# Editing a nanobody against the ParE2 toxin

The target was toxin ParE2 from Mycobacterium tuberculosis.

Target sequence: MTRRLRVHNGVEDDLFEAFSYYADAAPDQIDRLYNLFVDAVTKRIPQAPNAFAPLFKHYRHIYLRPFRYYVAYRTTDEAIDILAVRHGMENPNAVEAEISGRTFE

Starting nanobody, numbered sequentially along the chain: EVQLVESGGGLVQPGGSLRLSCAASGFTFLLYSMSWVRQAPGKGLEWVATISGNGKTIDYVDSVKGRFTISRDNAKKSLYLQMNSLRAEDTAVYYCAARGLFSDKPPGEYDYRGQGTLVTVSS

Here is the predicted structure of the unmutated complex.
Amino acid sequence: MTRRLRVHNGVEDDLFEAFSYYADAAPDQIDRLYNLFVDAVTKRIPQAPNAFAPLFKHYRHIYLRPFRYYVAYRTTDEAIDILAVRHGMENPNAVEAEISGRTFE
Amino acid sequence: EVQLVESGGGLVQPGGSLRLSCAASGFTFLLYSMSWVRQAPGKGLEWVATISGNGKTIDYVDSVKGRFTISRDNAKKSLYLQMNSLRAEDTAVYYCAARGLFSDKPPGEYDYRGQGTLVTVSS
Repeated sequence: MTRRLRVHNGVEDDLFEAFSYYADAAPDQIDRLYNLFVDAVTKRIPQAPNAFAPLFKHYRHIYLRPFRYYVAYRTTDEAIDILAVRHGMENPNAVEAEISGRTFE
Repeated sequence: EVQLVESGGGLVQPGGSLRLSCAASGFTFLLYSMSWVRQAPGKGLEWVATISGNGKTIDYVDSVKGRFTISRDNAKKSLYLQMNSLRAEDTAVYYCAARGLFSDKPPGEYDYRGQGTLVTVSS
């Protein structure tokens, strides 16, 4: 029995913003970051949803090493909700507000 | 709501070309592998081509290799099929189809499929 994966619509924009840092100087890093995100969402998080560090409240996060971007997610009995991809240096209060506002309703 | 809307079909002579488009909305397009599948009159669905979410992995059925080119534009959320050197056996309804990262569907099945666009290759 596998939890349902839900990916919030804001994640696509988060990924495009992250890719913009690499578009001119290191475009091959975009592919690497994309593949790390896919591996995290399809393999690492589902294999051990509670193994990665808390971010705030009931949200957890996993870094996409060697990048400083992380995937923010939560787990319920029914689903794994992928909510955001953010840079570790962003203002934590702004990030918390945005993630808290991302719902699947 | 999820929508996949194909366009660009029509009537073309053998040896001719067509470019199919598929406009996607309502899902995180970047995170879906996209495929073209086709259904000839009275036949089952045939897989034609697939392109990965980042566009780096592409595969074709042998019968269209060298003639068809699949591509995607993730900023425009669009999928394309350039069809050159068309043959009568390419006549079919062409569907845009999407398969997500967590799809629990068996290989060869899709999470979403469009309504199709008709390609007729005839003299």

All structures and binding effects described here were predicted by computation, not measured in a laboratory.

## 1. N54H

The CDR2 edit N54H was predicted to impair binding and was not kept. In the starting nanobody, Asn54 lay against Tyr34 on a target helix. With histidine there, the complex could not be modelled reliably. The rigid imidazole ring may have fitted poorly beside the tyrosine, but there were no dependable contacts to confirm this.

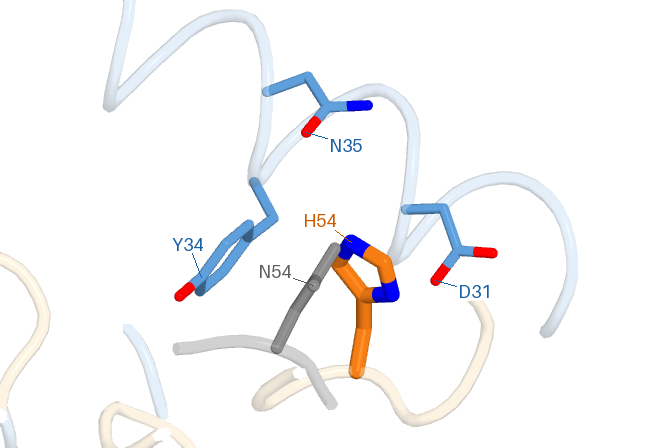
N54H near target Asp31, Tyr34 and Asn35, with the old side chain in gray, the new one in orange and target residues in blue. In every panel, a dashed line is a polar contact in that particular model; the text goes by what most predictions agree on, which may be fewer bonds.

## 2. N54L

N54L was predicted to be harmless, scoring about level with the parent sequence, which was retained. Leucine preserved the contact with target Tyr34 and also reached Asp31, while nanobody Leu30 lost touch with target Phe19. Leucine resembles asparagine in shape but lacks its polar amide, so that amide was apparently dispensable in this setting.

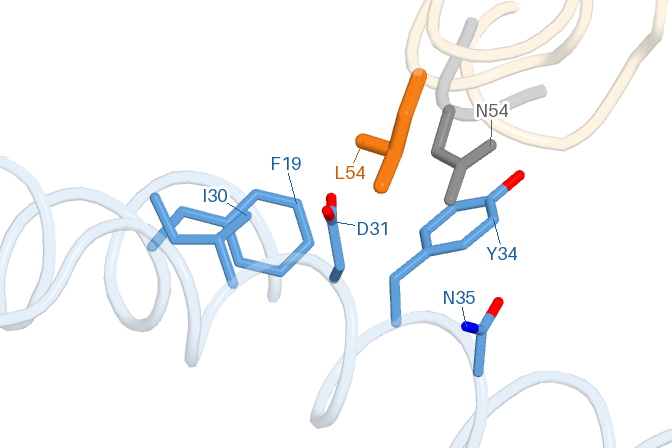
N54L among target Phe19, Ile30, Asp31, Tyr34 and Asn35.

## 3. F102L

In CDR3, F102L was predicted to be tolerated but brought no gain, and the parent sequence stood. The ring of Phe102 had spanned target Leu5, on a strand, and Val41 and Thr42, on a helix. The smaller leucine met only Leu5. Since giving up the helix contacts had no evident cost, the ring probably contributed little on balance.

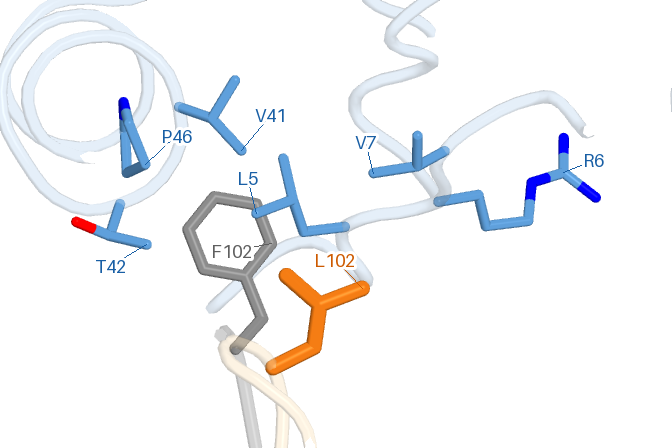
F102L beside target Leu5, Val41 and Thr42.

## 4. L31F+L101W

The mutant L31F+L101W scored below the parent sequence and was dropped. Leu31 in CDR1 had rested on target Val7 and Phe37, and Leu101 in CDR3 on target Val38. Both edits kept hydrophobic character while adding aromatic bulk, and no dependable arrangement of the complex emerged. Crowding was a plausible cause, though it could not be assigned to either position.

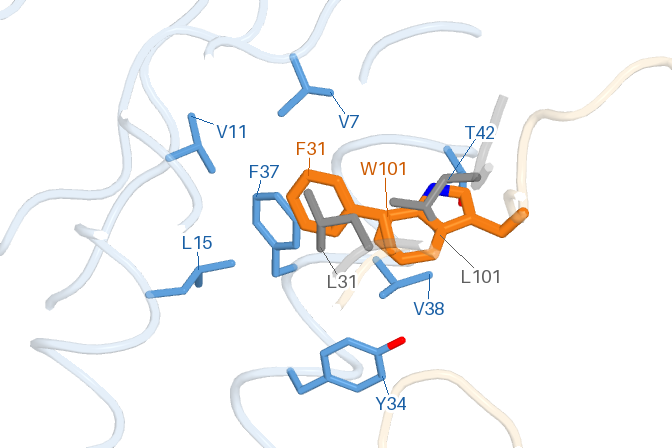
L31F+L101W with target residues including Val7, Phe37 and Val38.

## 5. T28W

The calculation disfavored T28W, so threonine stayed. In CDR1, the small, polar Thr28 had sat against Glu12 on a target helix. Tryptophan left the nanobody's placement uncertain. Its large, mostly nonpolar ring may have been a poor neighbor for a carboxylate, which prefers water or well-placed hydrogen-bond donors.

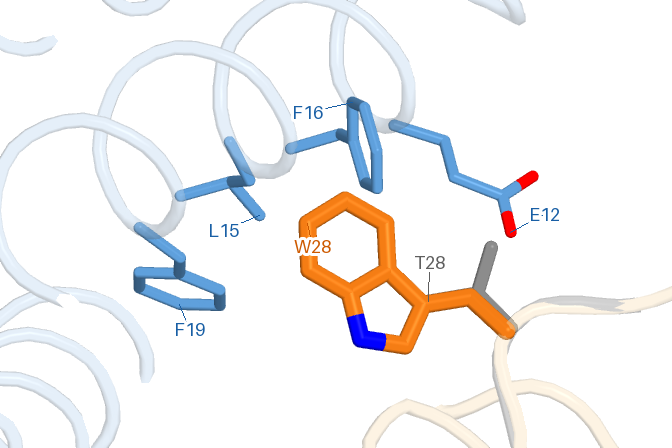
T28W near target Glu12, Leu15, Phe16 and Phe19, with the old binder superimposed on the new pose.

## 6. L101D

L101D was predicted to be damaging and was discarded. Nanobody Leu101 had made a hydrophobic contact with target Val38, whereas the aspartate mutant had no well-defined binding mode. A carboxylate pressed against valine would lose water without gaining a polar partner, which offered a likely explanation.

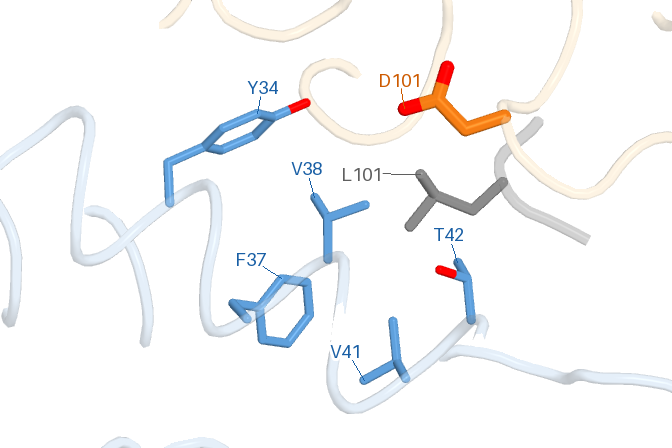
L101D facing target Tyr34, Phe37, Val38, Val41 and Thr42.

## 7. K56D+L101F

Together, K56D+L101F were predicted to be harmful, and neither edit was carried forward. Lys56 in CDR2 had formed a salt bridge with target Asp31, while Leu101 touched target Val38. The mutant gave no trustworthy structure. Aspartate could have turned the attraction to Asp31 into repulsion, or phenylalanine could have crowded the helix; the pairing left these possibilities unresolved.

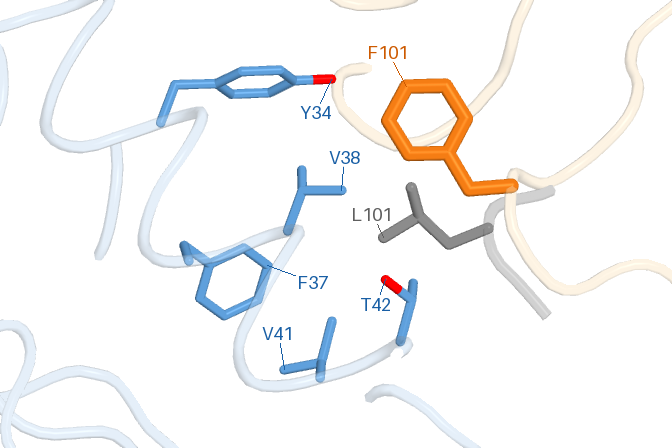
The L101F edit beside target Phe37, Val38 and Thr42.

## 8. G53H

G53H, in CDR2, scored below the parent sequence and was set aside. Gly53 had only grazed target Tyr34, and the histidine mutant could not be positioned with confidence. Glycine takes little room and permits backbone angles that other residues resist, so the loop may have depended on either property.

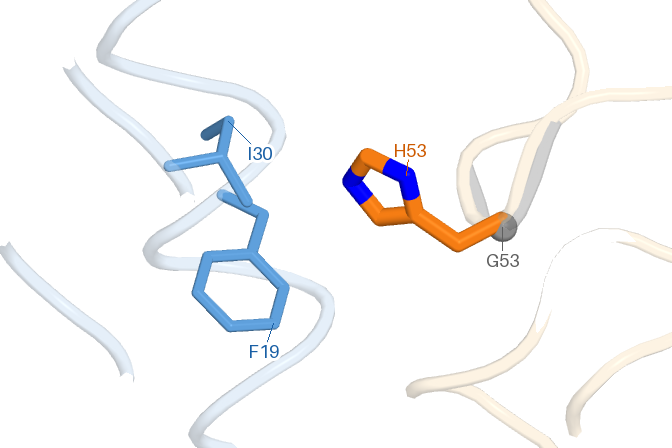
G53H near target Phe19 and Ile30, with the old binder overlaid on the new pose.

## 9. T28Y+L101I

The combination T28Y+L101I was predicted to impair binding, leaving the parent sequence in place. Nanobody Thr28 and Leu101 had contacted target Glu12 and Val38, respectively, but the contacts of their replacements could not be established. Tyrosine echoed tryptophan in T28W, suggesting that large rings suited position 28 poorly. The branching of isoleucine close to the backbone might also have contributed.

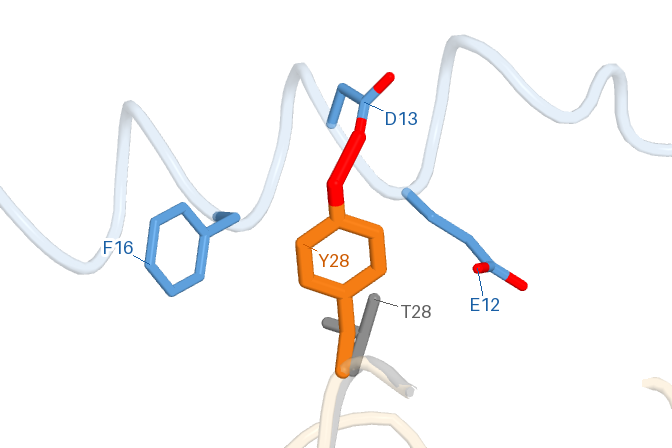
The T28Y edit near target Glu12, Asp13 and Phe16, with the old binder superimposed on the new pose.

## 10. N54M

The calculation was indifferent to N54M, and the edit was not adopted. Methionine stayed against target Tyr34 and extended to Phe19, while nanobody Leu31 gained a contact with Tyr34. As with leucine, position 54 seemed to accommodate a nonaromatic hydrophobic side chain, yet touching more of the target brought no predicted benefit.

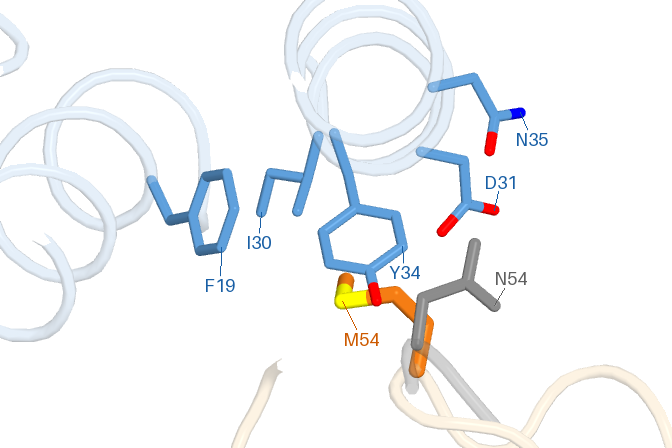
N54M among target Phe19, Ile30, Asp31, Tyr34 and Asn35.

## 11. L101F+S103G

The CDR3 mutant L101F+S103G was predicted to be harmful, though with some doubt, and was not retained. Leu101 had leaned on target Val38, whereas Ser103 had no persistent partner on the target. The mutant's binding geometry was unresolved. L101F had now appeared in two unpromising pairs, hinting that a ring fitted badly there, but extra loop flexibility from Gly103 was another possible cause.

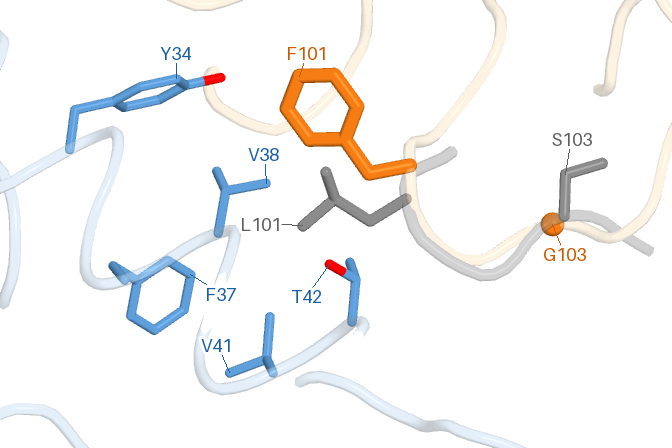
L101F+S103G alongside target Tyr34, Phe37, Val38, Val41 and Thr42.

## 12. F102G

F102G was predicted to be highly advantageous, and this mutant became the parent sequence. Where Phe102 had covered target Leu5, Val41 and Thr42, glycine merely brushed Leu5 and Thr42. Over in CDR1, Thr28 gained a contact with target Asn9.

These contacts alone did not explain so large a gain. Because leucine at position 102 had been neutral, the benefit seemed to need more than removal of the ring. Shedding the whole side chain, or freeing the backbone, may have let CDR3 relax and the nanobody settle more comfortably.

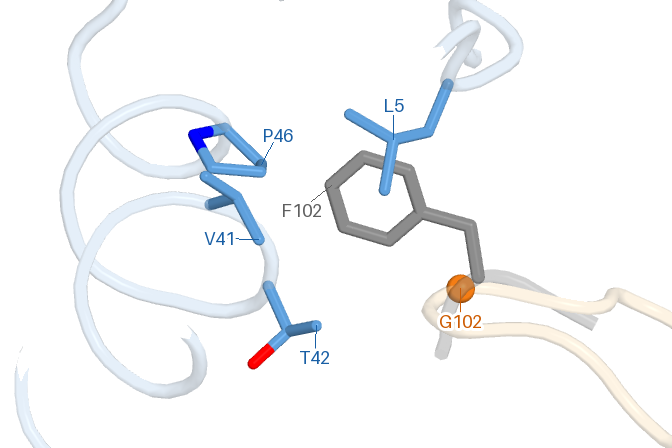
F102G beside target Leu5, Val41, Thr42 and Pro46.

## 13. T28Q

Added to F102G, T28Q was predicted to improve binding and was carried forward. Thr28 had rested against target Asn9 and Glu12. Glutamine kept those contacts and formed hydrogen bonds to the target backbone at Val7, His8 and Glu12, where a strand ran through a short loop into a helix.

The gain probably came from placing an amide, able to both donate and accept hydrogen bonds, on a flexible arm. Threonine was presumably too short to reach these backbone groups, and tryptophan and tyrosine too bulky and rigid.

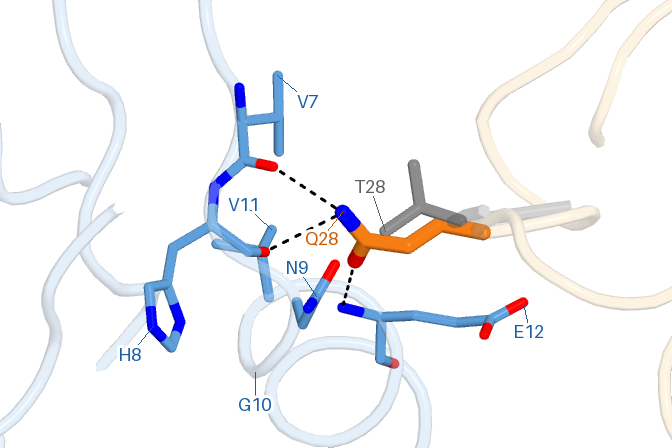
T28Q along the target segment from Val7 to Glu12.

## 14. L30I+L101V

L30I+L101V scored far below the parent sequence and was rejected. In CDR1, Leu30 had nestled among target Glu12, Leu15, Phe16, Phe19 and Tyr34. Isoleucine preserved the backbone hydrogen bonds to Glu12 and Tyr34 but no longer reached Leu15. Nanobody Val101 touched target Val38 and Thr42, as leucine had in the parent sequence.

The mutant even gained a contact from Gln28 to target Val7 and a hydrogen bond from Asn54 to target Asp31. Poorer filling of the hydrophobic patch by isoleucine, which branches nearer the backbone, was a reasonable suspect. However, the modest contact changes did not account for the size of the drop, and L101V could not be cleared.

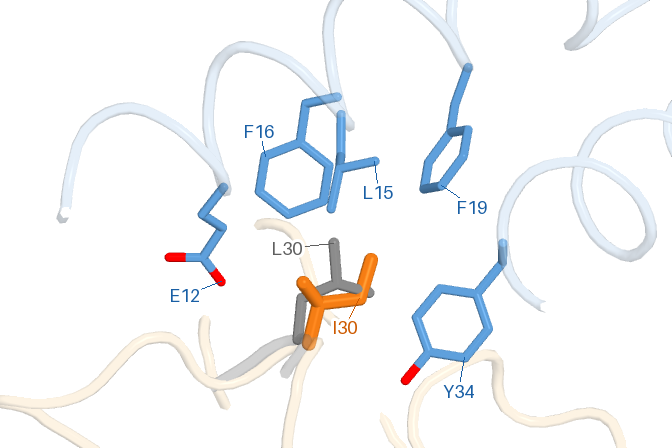
The L30I edit among target Glu12, Leu15, Phe16, Phe19 and Tyr34.

## 15. F29Y+K56T

The pair F29Y+K56T was predicted to be slightly helpful, and both edits entered the parent sequence. In CDR1, Tyr29 made the same backbone hydrogen bond to target Glu12 as Phe29 had. In CDR2, Thr56 took over the contact with target Asp31; by this stage Lys56 no longer showed its salt bridge, so its charge may have been expendable.

Elsewhere, nanobody Asn54 gained a hydrogen bond to target Asn35, and framework Asn74 lost contact with target Phe16. The small net benefit could not be credited to either edit alone.

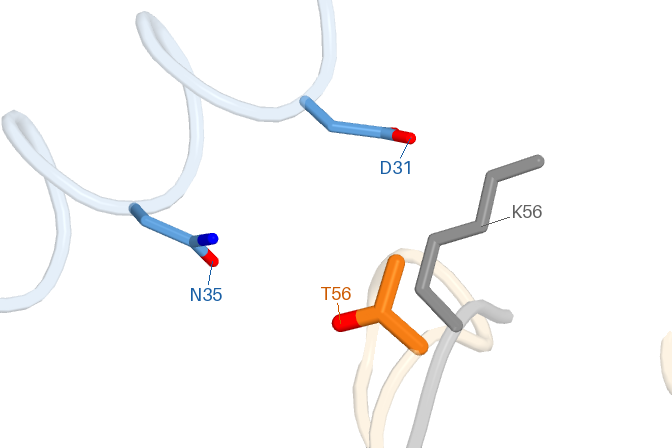
The K56T edit near target Asp31 and Asn35.

## 16. L30I+L31W

The calculation strongly disfavored L30I+L31W, and both leucines were retained. Nanobody Leu30 had occupied the patch formed by target Leu15, Phe16, Phe19 and Tyr34, with neighboring Leu31 against target Val7. No reliable complex was obtained for the mutant. A second large loss involving L30I strengthened the suspicion that leucine's shape mattered, although an aromatic residue at position 31 had also featured in an earlier disfavored pair.

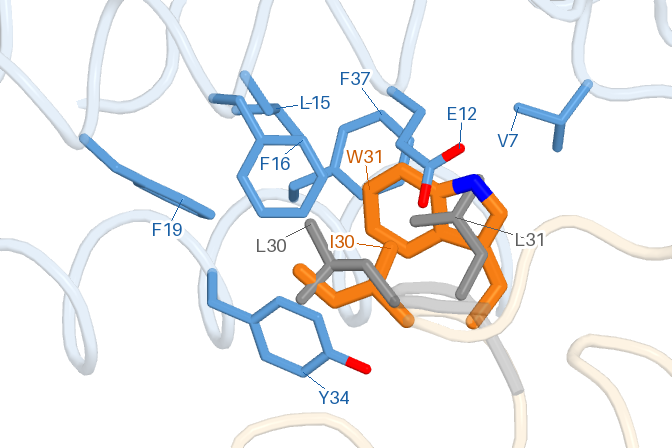
L30I+L31W with target residues including Val7, Leu15, Phe16, Phe19 and Tyr34.

## 17. Q28D

Q28D was predicted to be damaging, so glutamine remained. Aspartate still lay against target Asn9 and Glu12, but the hydrogen bonds to the backbone of Val7, His8 and Glu12 disappeared. Its negative charge sat close to that of Glu12, which also lost its salt bridge with framework Lys77. A shorter side chain with no hydrogen-bond donor, compounded by charge repulsion, probably explained the decline.

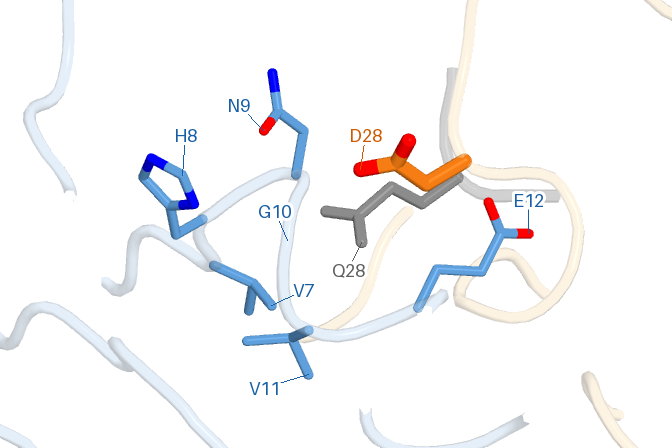
Q28D beside target Val7, His8, Asn9 and Glu12.

## What the predictions favored

The best design combined T28Q+F29Y+K56T+F102G and scored far above the starting nanobody, with an interface predicted at moderate confidence.

Final sequence: EVQLVESGGGLVQPGGSLRLSCAASGFQYLLYSMSWVRQAPGKGLEWVATISGNGTTIDYVDSVKGRFTISRDNAKKSLYLQMNSLRAEDTAVYYCAARGLGSDKPPGEYDYRGQGTLVTVSS

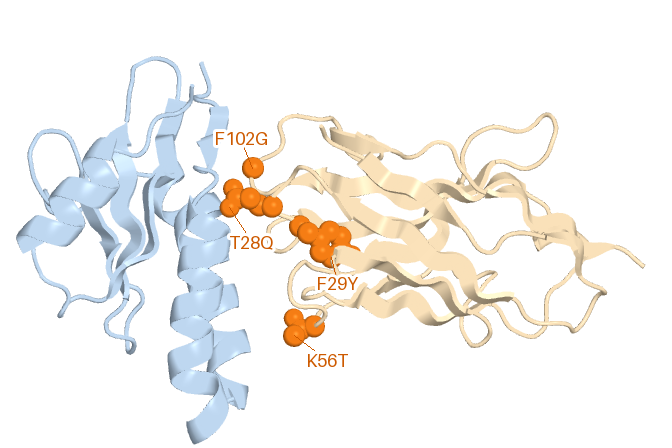
The whole final complex, with the target in pale blue, the binder in pale orange and side chains that differ from the start as orange spheres.

CDR1 carried much of the modelled interface. The predictions favored glutamine at position 28, hydrogen bonding to the target backbone, and leucine at position 30, lying among target Leu15, Phe16, Phe19 and Tyr34. Target Glu12 was held by the backbone of nanobody residues 29 and 30 and by the positive charge of Lys77. Leucines also suited position 31, against target Val7, and position 101, against target Phe37, Val38 and Thr42.

The largest predicted gain came from glycine at position 102, despite its sparse contacts. CDR2 allowed some latitude: asparagine, leucine and methionine scored alike at position 54, and threonine served at position 56 when paired with Tyr29.

The predictions argued against aspartate at positions 28 and 101, tryptophan at 28, and histidine at 53 or 54. On the weaker evidence of paired edits, they also discouraged tyrosine at 28, isoleucine at 30, aspartate at 56, aromatic rings at 31 or 101, and isoleucine or valine at 101. Overall, they favored a binder that offered ParE2 leucines for its hydrophobic patches, a flexible amide for its accessible backbone, and no side-chain bulk at position 102.